Scientist: The binder covers a patch of helices and loops where acidic and amide side chains lie beside a few hydrophobic ones. This surface belongs to 3-deoxy-D-manno-octulosonic acid kinase from Halodesulfovibrio.

The target sequence is: MTCLKKEKNRSVYYDEEKKQYIKIFTPKFELKLKYWLHLRKYPGLNFAHIAKRLQNVGLNTPSITAAEKYKIVTQEIDAPTLEEYLDNTNDQTVESRLVELIASILNSGIIFFDFHYRNFLYKDKEIYVIDLEGYCDSVFVSRGRSGVLYRIEKHLGLQFRQEVEKRWTKTSLPLKLSDMFQKLRGIK

The starting design, an 87-residue minibinder, is: MRRARRRLARRYARSFRRLARRRGLGNPFLQYRLARLVRKGAFKGYLDKDDPNSYRKFVEFLKERAPENYRAYRRYFEEFWEEIRRE

A model of the two together, with the target as the first chain:
């Protein structure tokens, strides 16, 4: 078993025999308290919950072999990231497909602030959604619709943001509340 | 140093996108994608006006990282660097 990454709040290991990734979450005490008080989903369980939701709308995710409060085990997807794929090919068809995919995620009420080419894999002409521990669907989000779109523009460019914005037609109460708070702070 | 290099990388990526647009590269997804290669190279220090070998290092980076995109769009990267050097 090989340690691929060791950070303050997260460790990633690779099991070469089983071809599995193991993520272990070690959050600071303040965040542990939020999990304990049920103000936020445990990271391993949230990963599995999001994966199921994405699969239910027809999207590709890693296969989950184990999910615990602070641990997630997934089967390896032997494929380049979308960033690597696009760097090494002159394929111009994938970005529009990614727009549709991101819009589908957002319209289902799932929020992510780090939509970036490296958070997707490309295998057999299919896009896979990875980095699921950062996705959220059930708590007050720190930024509303405008914040999500700003991050998309920052990471993927203005045209990408505009195409997602056209297709993101559904709203939710957490997004409405977050947008209201951001407008009130901007008025101050 | 790292903050200053990050700022330079963003500026160079923006300049590259403007040049690519001026030269008729009409696909905005492609403009952004190629500009990201400029951003990465600049952040790694391969686009340094004080290093006479910097563009050569950047070309080797492109050939290793994105050979198909380098081959197809080589002249955009060359013209971009010529503009930057004149500043």
């Amino acid at each position: 078993m090989t340690c691929l990454k060791k950070e303050k709040n997260r460790s990633v290991y690779y099991d070469e025999e089983k071809k599995q990734y193991i993520k272990i979450f070690t959050p600071k005490f303040e965040l542990k308290l939020k999990y304990w008080l049920h103000l936020r989903k445990y990271p391993g369980l949230n990963f599995a919950h999001i994966a199921k939701r994405l699969q239910n709308v027809g999207l590709n995710t890693p296969s989950i072999t184990a999910a615990e409060k602070y641990k997630i085990v997934t089967q390896e997807i032997d494929a380049p990231t979308l960033e690597e794929y696009l760097d090494n090919t002159n394929d111009q068809t994938v970005e529009s497909r990614l727009v549709e995919l991101i819009a589908s995620i957002l319209n289902s009420g799932i929020i992510f602030f780090d939509f970036h080419y490296r958070n997707f894999l490309y295998k057999d002409k299919e896009i896979y959604v990875i980095d699921l521990e950062g996705y959220c669907d059930s708590v007050f989000v720190s930024r509303g619709r405008s914040g999500v779109l700003y991050r998309i523009e920052k990471h993927l460019g203005l045209q990408f943001r505009q195409e997602v914005e056209k297709r993101w037609t559904k709203t939710s109460l957490p997004l409405k509340l977050s947008d209201m708070f951001q407008k009130l702070r901007g008025i101050k | 140093m790292r903050r200053a290099r990050r700022r330079l990388a963003r500026r160079y990526a923006r300049s590259f996108r403007r040049l690519a647009r001026r030269r008729g590269l009409g696909n905005p997804f492609l403009q952004y994608r190629l500009a990201r290669l400029v951003r990465k190279g600049a952040f790694k220090g391969y686009l340094d006006k004080d290093d006479p070998n910097s563009y050569r290092k950047f070309v080797e980076f492109l050939k290793e990282r994105a050979p198909e995109n380098y081959r197809a769009y080589r002249r955009y990267f060359e013209e971009f660097w010529e503009e930057i050097r004149r500043e």

How do they meet?

Colleague: Binder helix 2 lays aromatic rings against the target around Leu156 and Phe160, and offers positive charges to target Glu83, Asp87 and Glu95. Helices 3 and 4 add contacts between target Asp87 and Gln92. All structures and effects on binding here are computed, not measured. Each step alters the best binder so far, called the reference.

Scientist: What happens with aspartate in place of Asn27, just before helix 2, and serine in place of Phe29, within it?

Colleague: Predicted binding is far weaker. Binder Asn27 normally hydrogen-bonds to target Gln92, while Phe29 rests against target Glu95, Gln159 and Phe160. The variant cannot be placed reliably. Losing the ring or adding negative charge near an acidic surface could each be responsible.

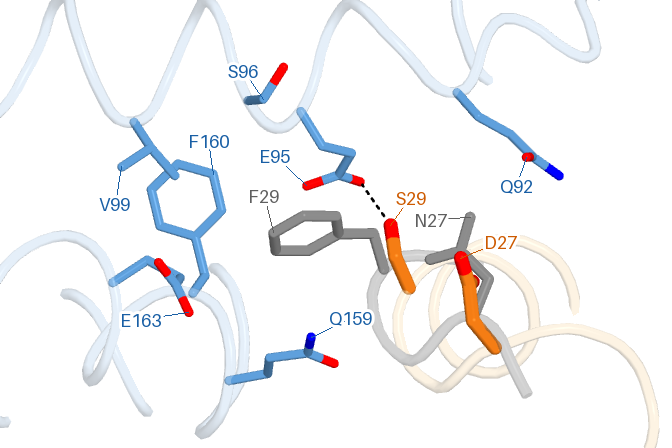
Aspartate in place of Asn27 and serine in place of Phe29 near target Gln92, Glu95 and Phe160, with old side chains gray, new ones orange and target residues blue. Dashes in these pictures mark polar contacts in a single prediction; a bond that most other predictions lack is treated as absent in the text.

Scientist: And tyrosine in place of Leu30, on helix 2?

Colleague: Predicted affinity is lower. Leucine only grazes target Gln92, whereas tyrosine lies against both Asn90 and Gln92. Other contacts appear too, but binder Tyr73 loses its hydrogen bond to target Asn90. The larger ring may disturb its neighbours.

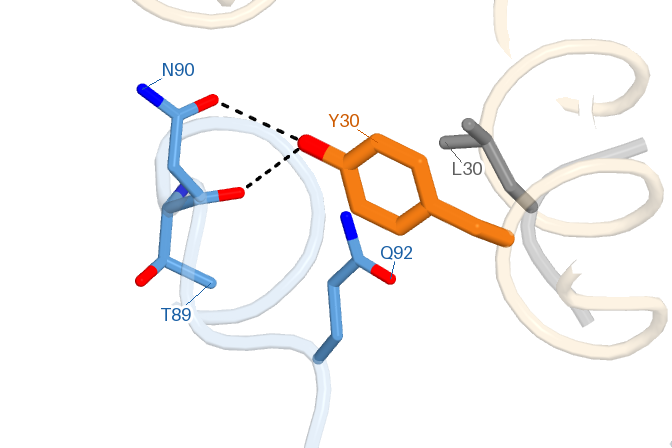
Tyrosine in place of Leu30, with target Thr89, Asn90 and Gln92.

Scientist: What about isoleucine in place of Arg33 with lysine in place of Leu37, on the same helix?

Colleague: The pair is expected to reduce affinity greatly. Binder Arg33 touches target Leu86, hydrogen-bonds to the Asp91 backbone and forms a salt bridge with Glu95; binder Leu37 skims target Asp87. No dependable arrangement emerges for the variant. Isoleucine cannot supply arginine's polar bonds, a plausible cause, though neither substitution is isolated.

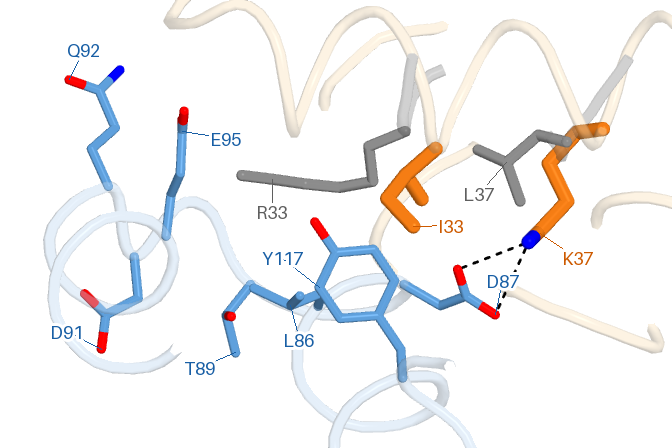
Isoleucine in place of Arg33 and lysine in place of Leu37, with target Leu86, Asp87, Asp91 and Glu95.

Scientist: On helix 4, how does threonine in place of Ala72 fare?

Colleague: Predicted affinity is about the same, so the reference stays. Alanine hardly reaches target Asn90, and threonine hydrogen-bonds to it. However, binder Tyr73 loses its bonds to target Asn90 and Gln92, so gain and loss may cancel.

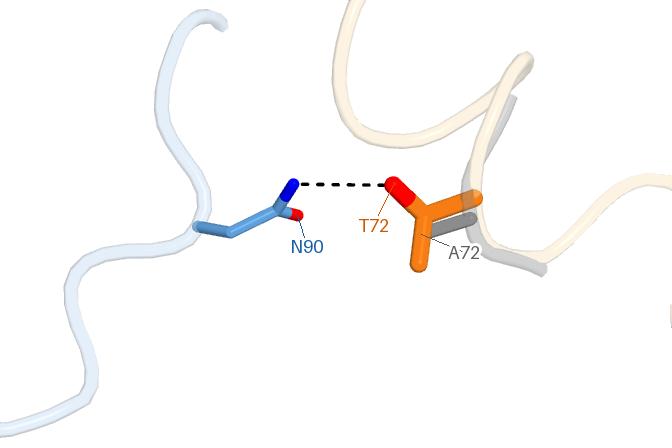
Threonine in place of Ala72, with target Asn90.

Scientist: What comes of glycine in place of Pro28 and phenylalanine in place of Tyr32, on helix 2?

Colleague: Predicted binding is stronger, and this becomes the reference. Proline's packing against target Gln159 gives way to hydrogen bonds from the backbone of binder Gly28 and Phe29, and Phe29 also reaches target Val99. Phenylalanine at 32 gives up tyrosine's bonds to the target Lys154 and His155 backbone but still covers His155, Leu156 and Gly157. Removing proline frees a backbone NH, which may help, but the credit belongs to the pair.

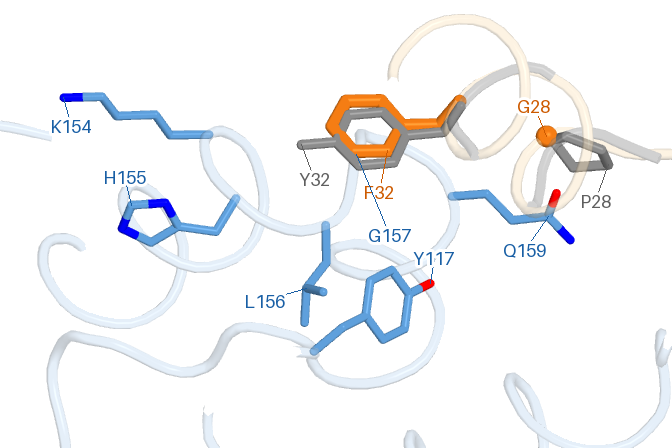
Glycine in place of Pro28 and phenylalanine in place of Tyr32, with target His155, Leu156, Gly157 and Gln159.

Scientist: Further along that helix, what does glutamine in place of Arg36 do?

Colleague: It leaves predicted binding essentially unchanged and is not kept. In this reference, arginine pairs with target Glu83 and Asp87 and touches Tyr117; glutamine makes no lasting contact. Binder Arg65 picks up target Glu83 and binder Arg33 picks up Tyr117, which may compensate.

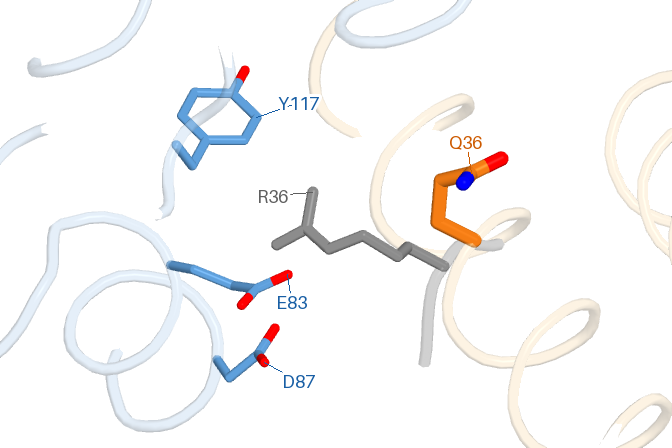
Glutamine in place of Arg36, with target Glu83, Asp87 and Tyr117.

Scientist: And tyrosine in place of Arg65, on helix 3?

Colleague: The two are comparable by the score, so arginine stays. Its salt bridge to target Asp87 becomes a hydrogen bond, with packing preserved. A neutral donor apparently serves about as well here.

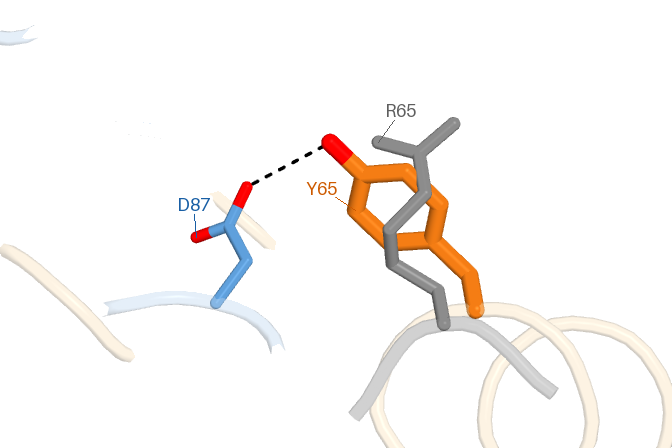
Tyrosine in place of Arg65, with target Asp87.

Scientist: What about lysine in place of Ala72, on helix 4?

Colleague: This substitution is expected to enhance affinity, and it joins the reference. Alanine brushes target Asn90, yet lysine has no consistent partner, so its own contacts don't explain the gain. Elsewhere, binder Asn27 regains target Gln92, and binder Leu30 and Arg33 engage target Asn90, while some other contacts lapse. Longer-range attraction to the acidic surface is one possibility.

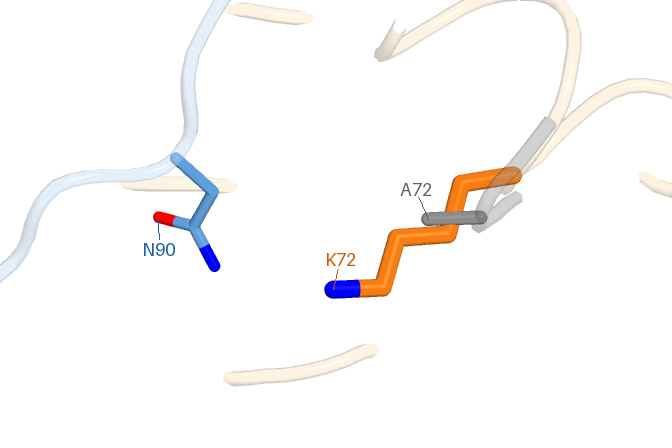
Lysine in place of Ala72, with target Asn90.

Scientist: Suppose a step puts tyrosine in place of Ala66, in the loop before helix 4, and arginine in place of Glu68, within that helix?

Colleague: Predicted affinity is much lower. Tyrosine presses on target Asp87, which alanine scarcely meets. Arginine stays against target Asn88, but the backbone hydrogen bond from position 68 disappears. Binder Asn27, Leu30 and Leu37 also lose contacts, suggesting that the added bulk shifts the binder.

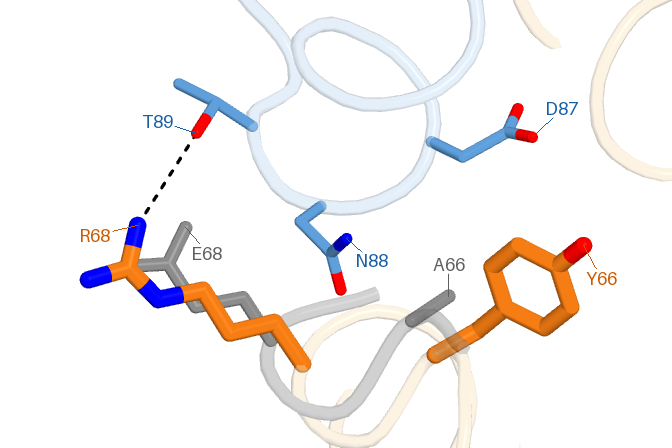
Tyrosine in place of Ala66 and arginine in place of Glu68, with target Asp87, Asn88 and Thr89.

Scientist: How about glycine in place of Ala9, on helix 1, with histidine in place of Tyr73, on helix 4?

Colleague: That design is inferior by the score. Position 9 has no settled target contact either way, and histidine loses tyrosine's faint touch on target Asn90. Binder Leu30 and Arg33 also let go of Asn90. Glycine might destabilize its helix, or tyrosine might support nearby contacts; this step cannot separate them.

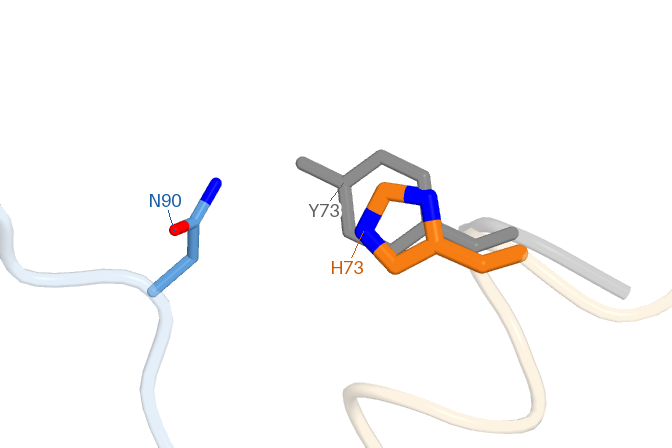
Histidine in place of Tyr73, with target Asn90.

Scientist: And aspartate in place of Asn53, on helix 3?

Colleague: Predicted affinity hardly moves, and the reference stands. Neither residue holds on to the target, which probably explains why the added charge is tolerated.

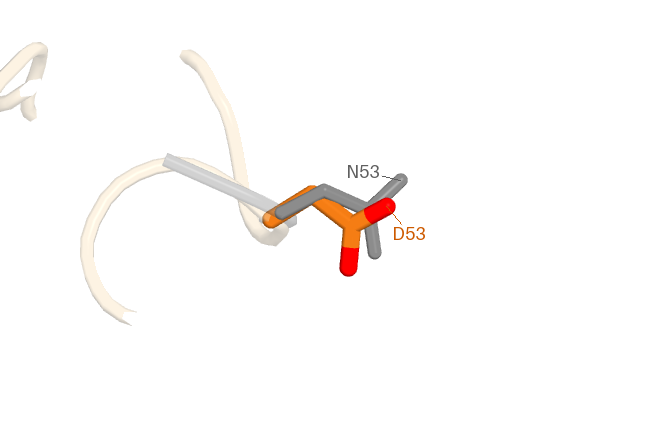
Aspartate in place of Asn53, with no target residue near enough to draw.

Scientist: What follows from lysine in place of Leu37 together with leucine in place of Glu68?

Colleague: Predicted binding is weaker. Lysine turns a packing contact with target Asp87 into a salt bridge, but leucine at 68 only grazes target Asn88, and the backbone hydrogen bond is lost. Binder contacts with target Asn90 and Gln92 go too. Those losses may outweigh the new charge pair.

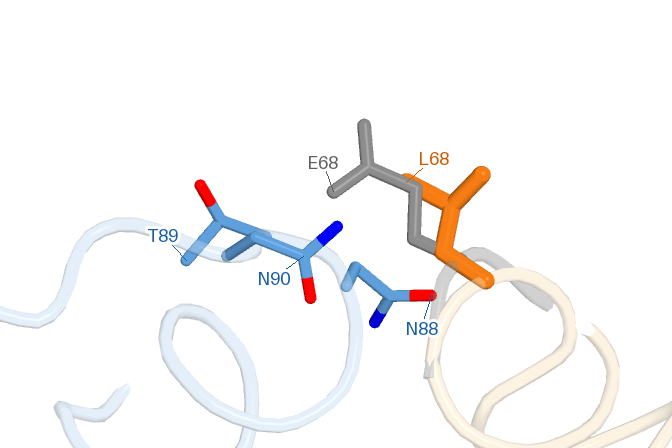
Leucine in place of Glu68, with target Asn88, Thr89 and Asn90.

Scientist: What about leucine in place of Ile84, late in helix 4?

Colleague: It is about level by the score and is not carried forward. The side chains are similarly hydrophobic, and neither engages the target steadily.

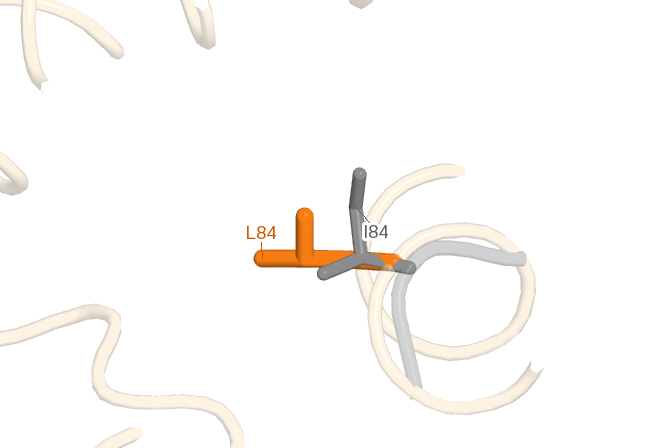
Leucine in place of Ile84, with no target residue near enough to draw.

Scientist: And glutamine in place of Phe32 with threonine in place of Tyr73?

Colleague: Predicted affinity is far lower, with no trustworthy placement of the binder. Phenylalanine covers target His155, Leu156 and Gly157, whereas tyrosine only brushes Asn90. That makes the loss of the flat, nonpolar ring at 32 the likelier cause, although position 73 may contribute.

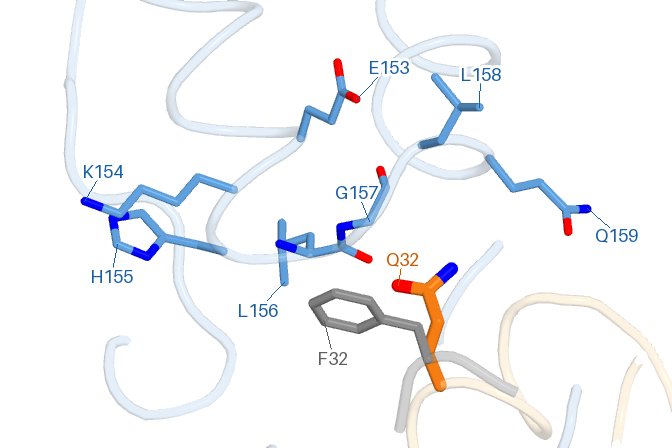
Glutamine in place of Phe32, with target His155, Leu156 and Gly157.

Scientist: How does isoleucine in place of Asn69 fare, on helix 4?

Colleague: It is far inferior by the score. Asparagine hydrogen-bonds to the backbone of target Asp87 and nestles against Asn88. Isoleucine makes only glancing contacts, and binder Asn27, Leu30 and Arg33 lose their links to target Gln92 and Asn90. A branched hydrocarbon cannot satisfy a polar backbone group, so the amide probably acts as an anchor.

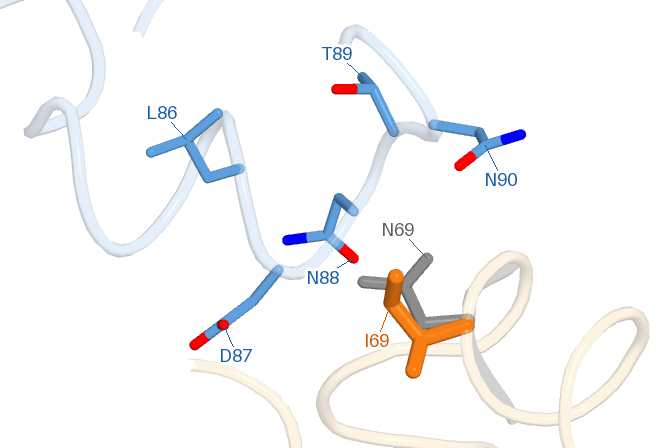
Isoleucine in place of Asn69, with target Leu86, Asp87, Asn88 and Thr89.

Scientist: What does glycine in place of Arg33 do?

Colleague: It is expected to reduce affinity. Arginine now lies against target Leu86 and Tyr117, hydrogen-bonds to Asn90 and pairs with Glu95. Glycine retains none of this and may also loosen helix 2. The earlier pair containing isoleucine here is consistent with a preference for a long, positive side chain.

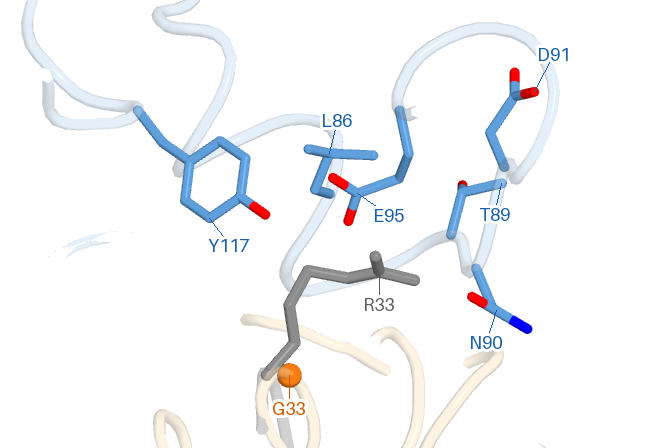
Glycine in place of Arg33, with target Leu86, Asn90, Glu95 and Tyr117.

Scientist: What about asparagine in place of Leu37 with alanine in place of Glu68?

Colleague: Binding is predicted to be weaker. Asparagine scarcely reaches target Asp87, where leucine packs. Alanine touches target Asn88 and Thr89, but the backbone hydrogen bond to Asn88 is gone. Every replacement for Glu68 loses that bond, hinting that it matters, though each comes with another substitution.

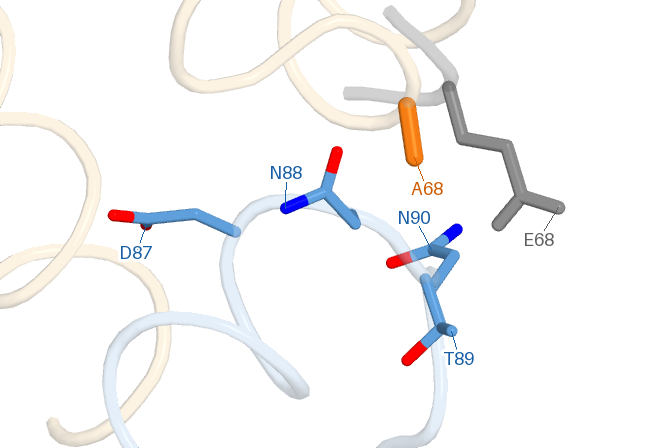
Alanine in place of Glu68, with target Asp87, Asn88, Thr89 and Asn90.

Scientist: And glutamine in place of Asn27, in the loop before helix 2?

Colleague: Predicted binding is much weaker. The hydrogen bond to target Gln92 becomes simple packing. Binder Phe29 also loses target Val99, and binder Leu37 and Lys40 lose target Asp87. Glutamine carries the same amide on a longer arm, so precise reach appears to matter.

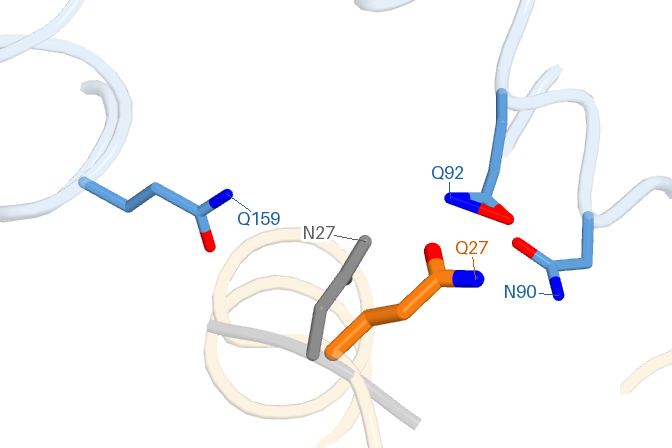
Glutamine in place of Asn27, with target Asn90, Gln92 and Gln159.

Scientist: Which design comes out best overall?

Colleague: The one with glycine in place of Pro28, phenylalanine in place of Tyr32 and lysine in place of Ala72. Its predicted affinity is far higher than the starting design's, and its interface is modelled with confidence.

Its sequence is: MRRARRRLARRYARSFRRLARRRGLGNGFLQFRLARLVRKGAFKGYLDKDDPNSYRKFVEFLKERAPENYRKYRRYFEEFWEEIRRE

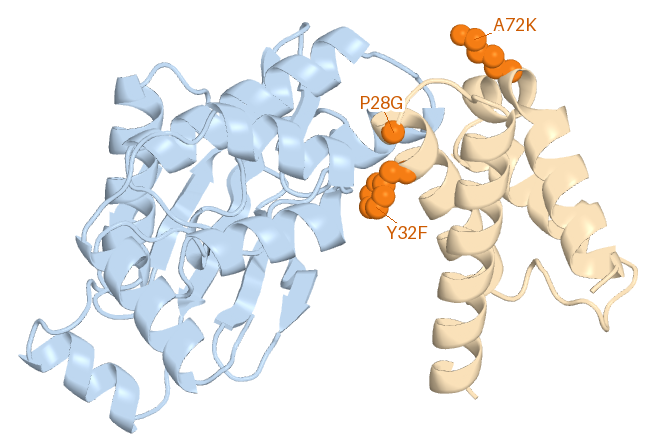
The whole final complex, with the target pale blue, the binder pale orange and side chains that differ from the start as orange spheres.

Scientist: So what does this target want from a binder?

Colleague: The predictions favor aromatic rings at binder positions 29 and 32, against the target around Val99, Phe160 and Leu156, although that evidence comes from paired substitutions. They favor arginine at 33, reaching target Glu95, and short amides at 27 and 69, bonding to target Gln92 and the Asp87 backbone. Glycine at 28 with phenylalanine at 32 is preferred, as is lysine at 72 despite its lack of a steady partner. Binder Leu37, Glu68 and Tyr73 seem worth keeping, while positions 36 and 65 each tolerate the neutral replacement tried.

They argue against lengthening binder Asn27, making position 69 hydrophobic, stripping the side chain from 33 or putting tyrosine at 30. They also disfavor the pairs that add bulk at 66 and 68, or that trade a ring at 29 or 32 for a nonaromatic, polar side chain.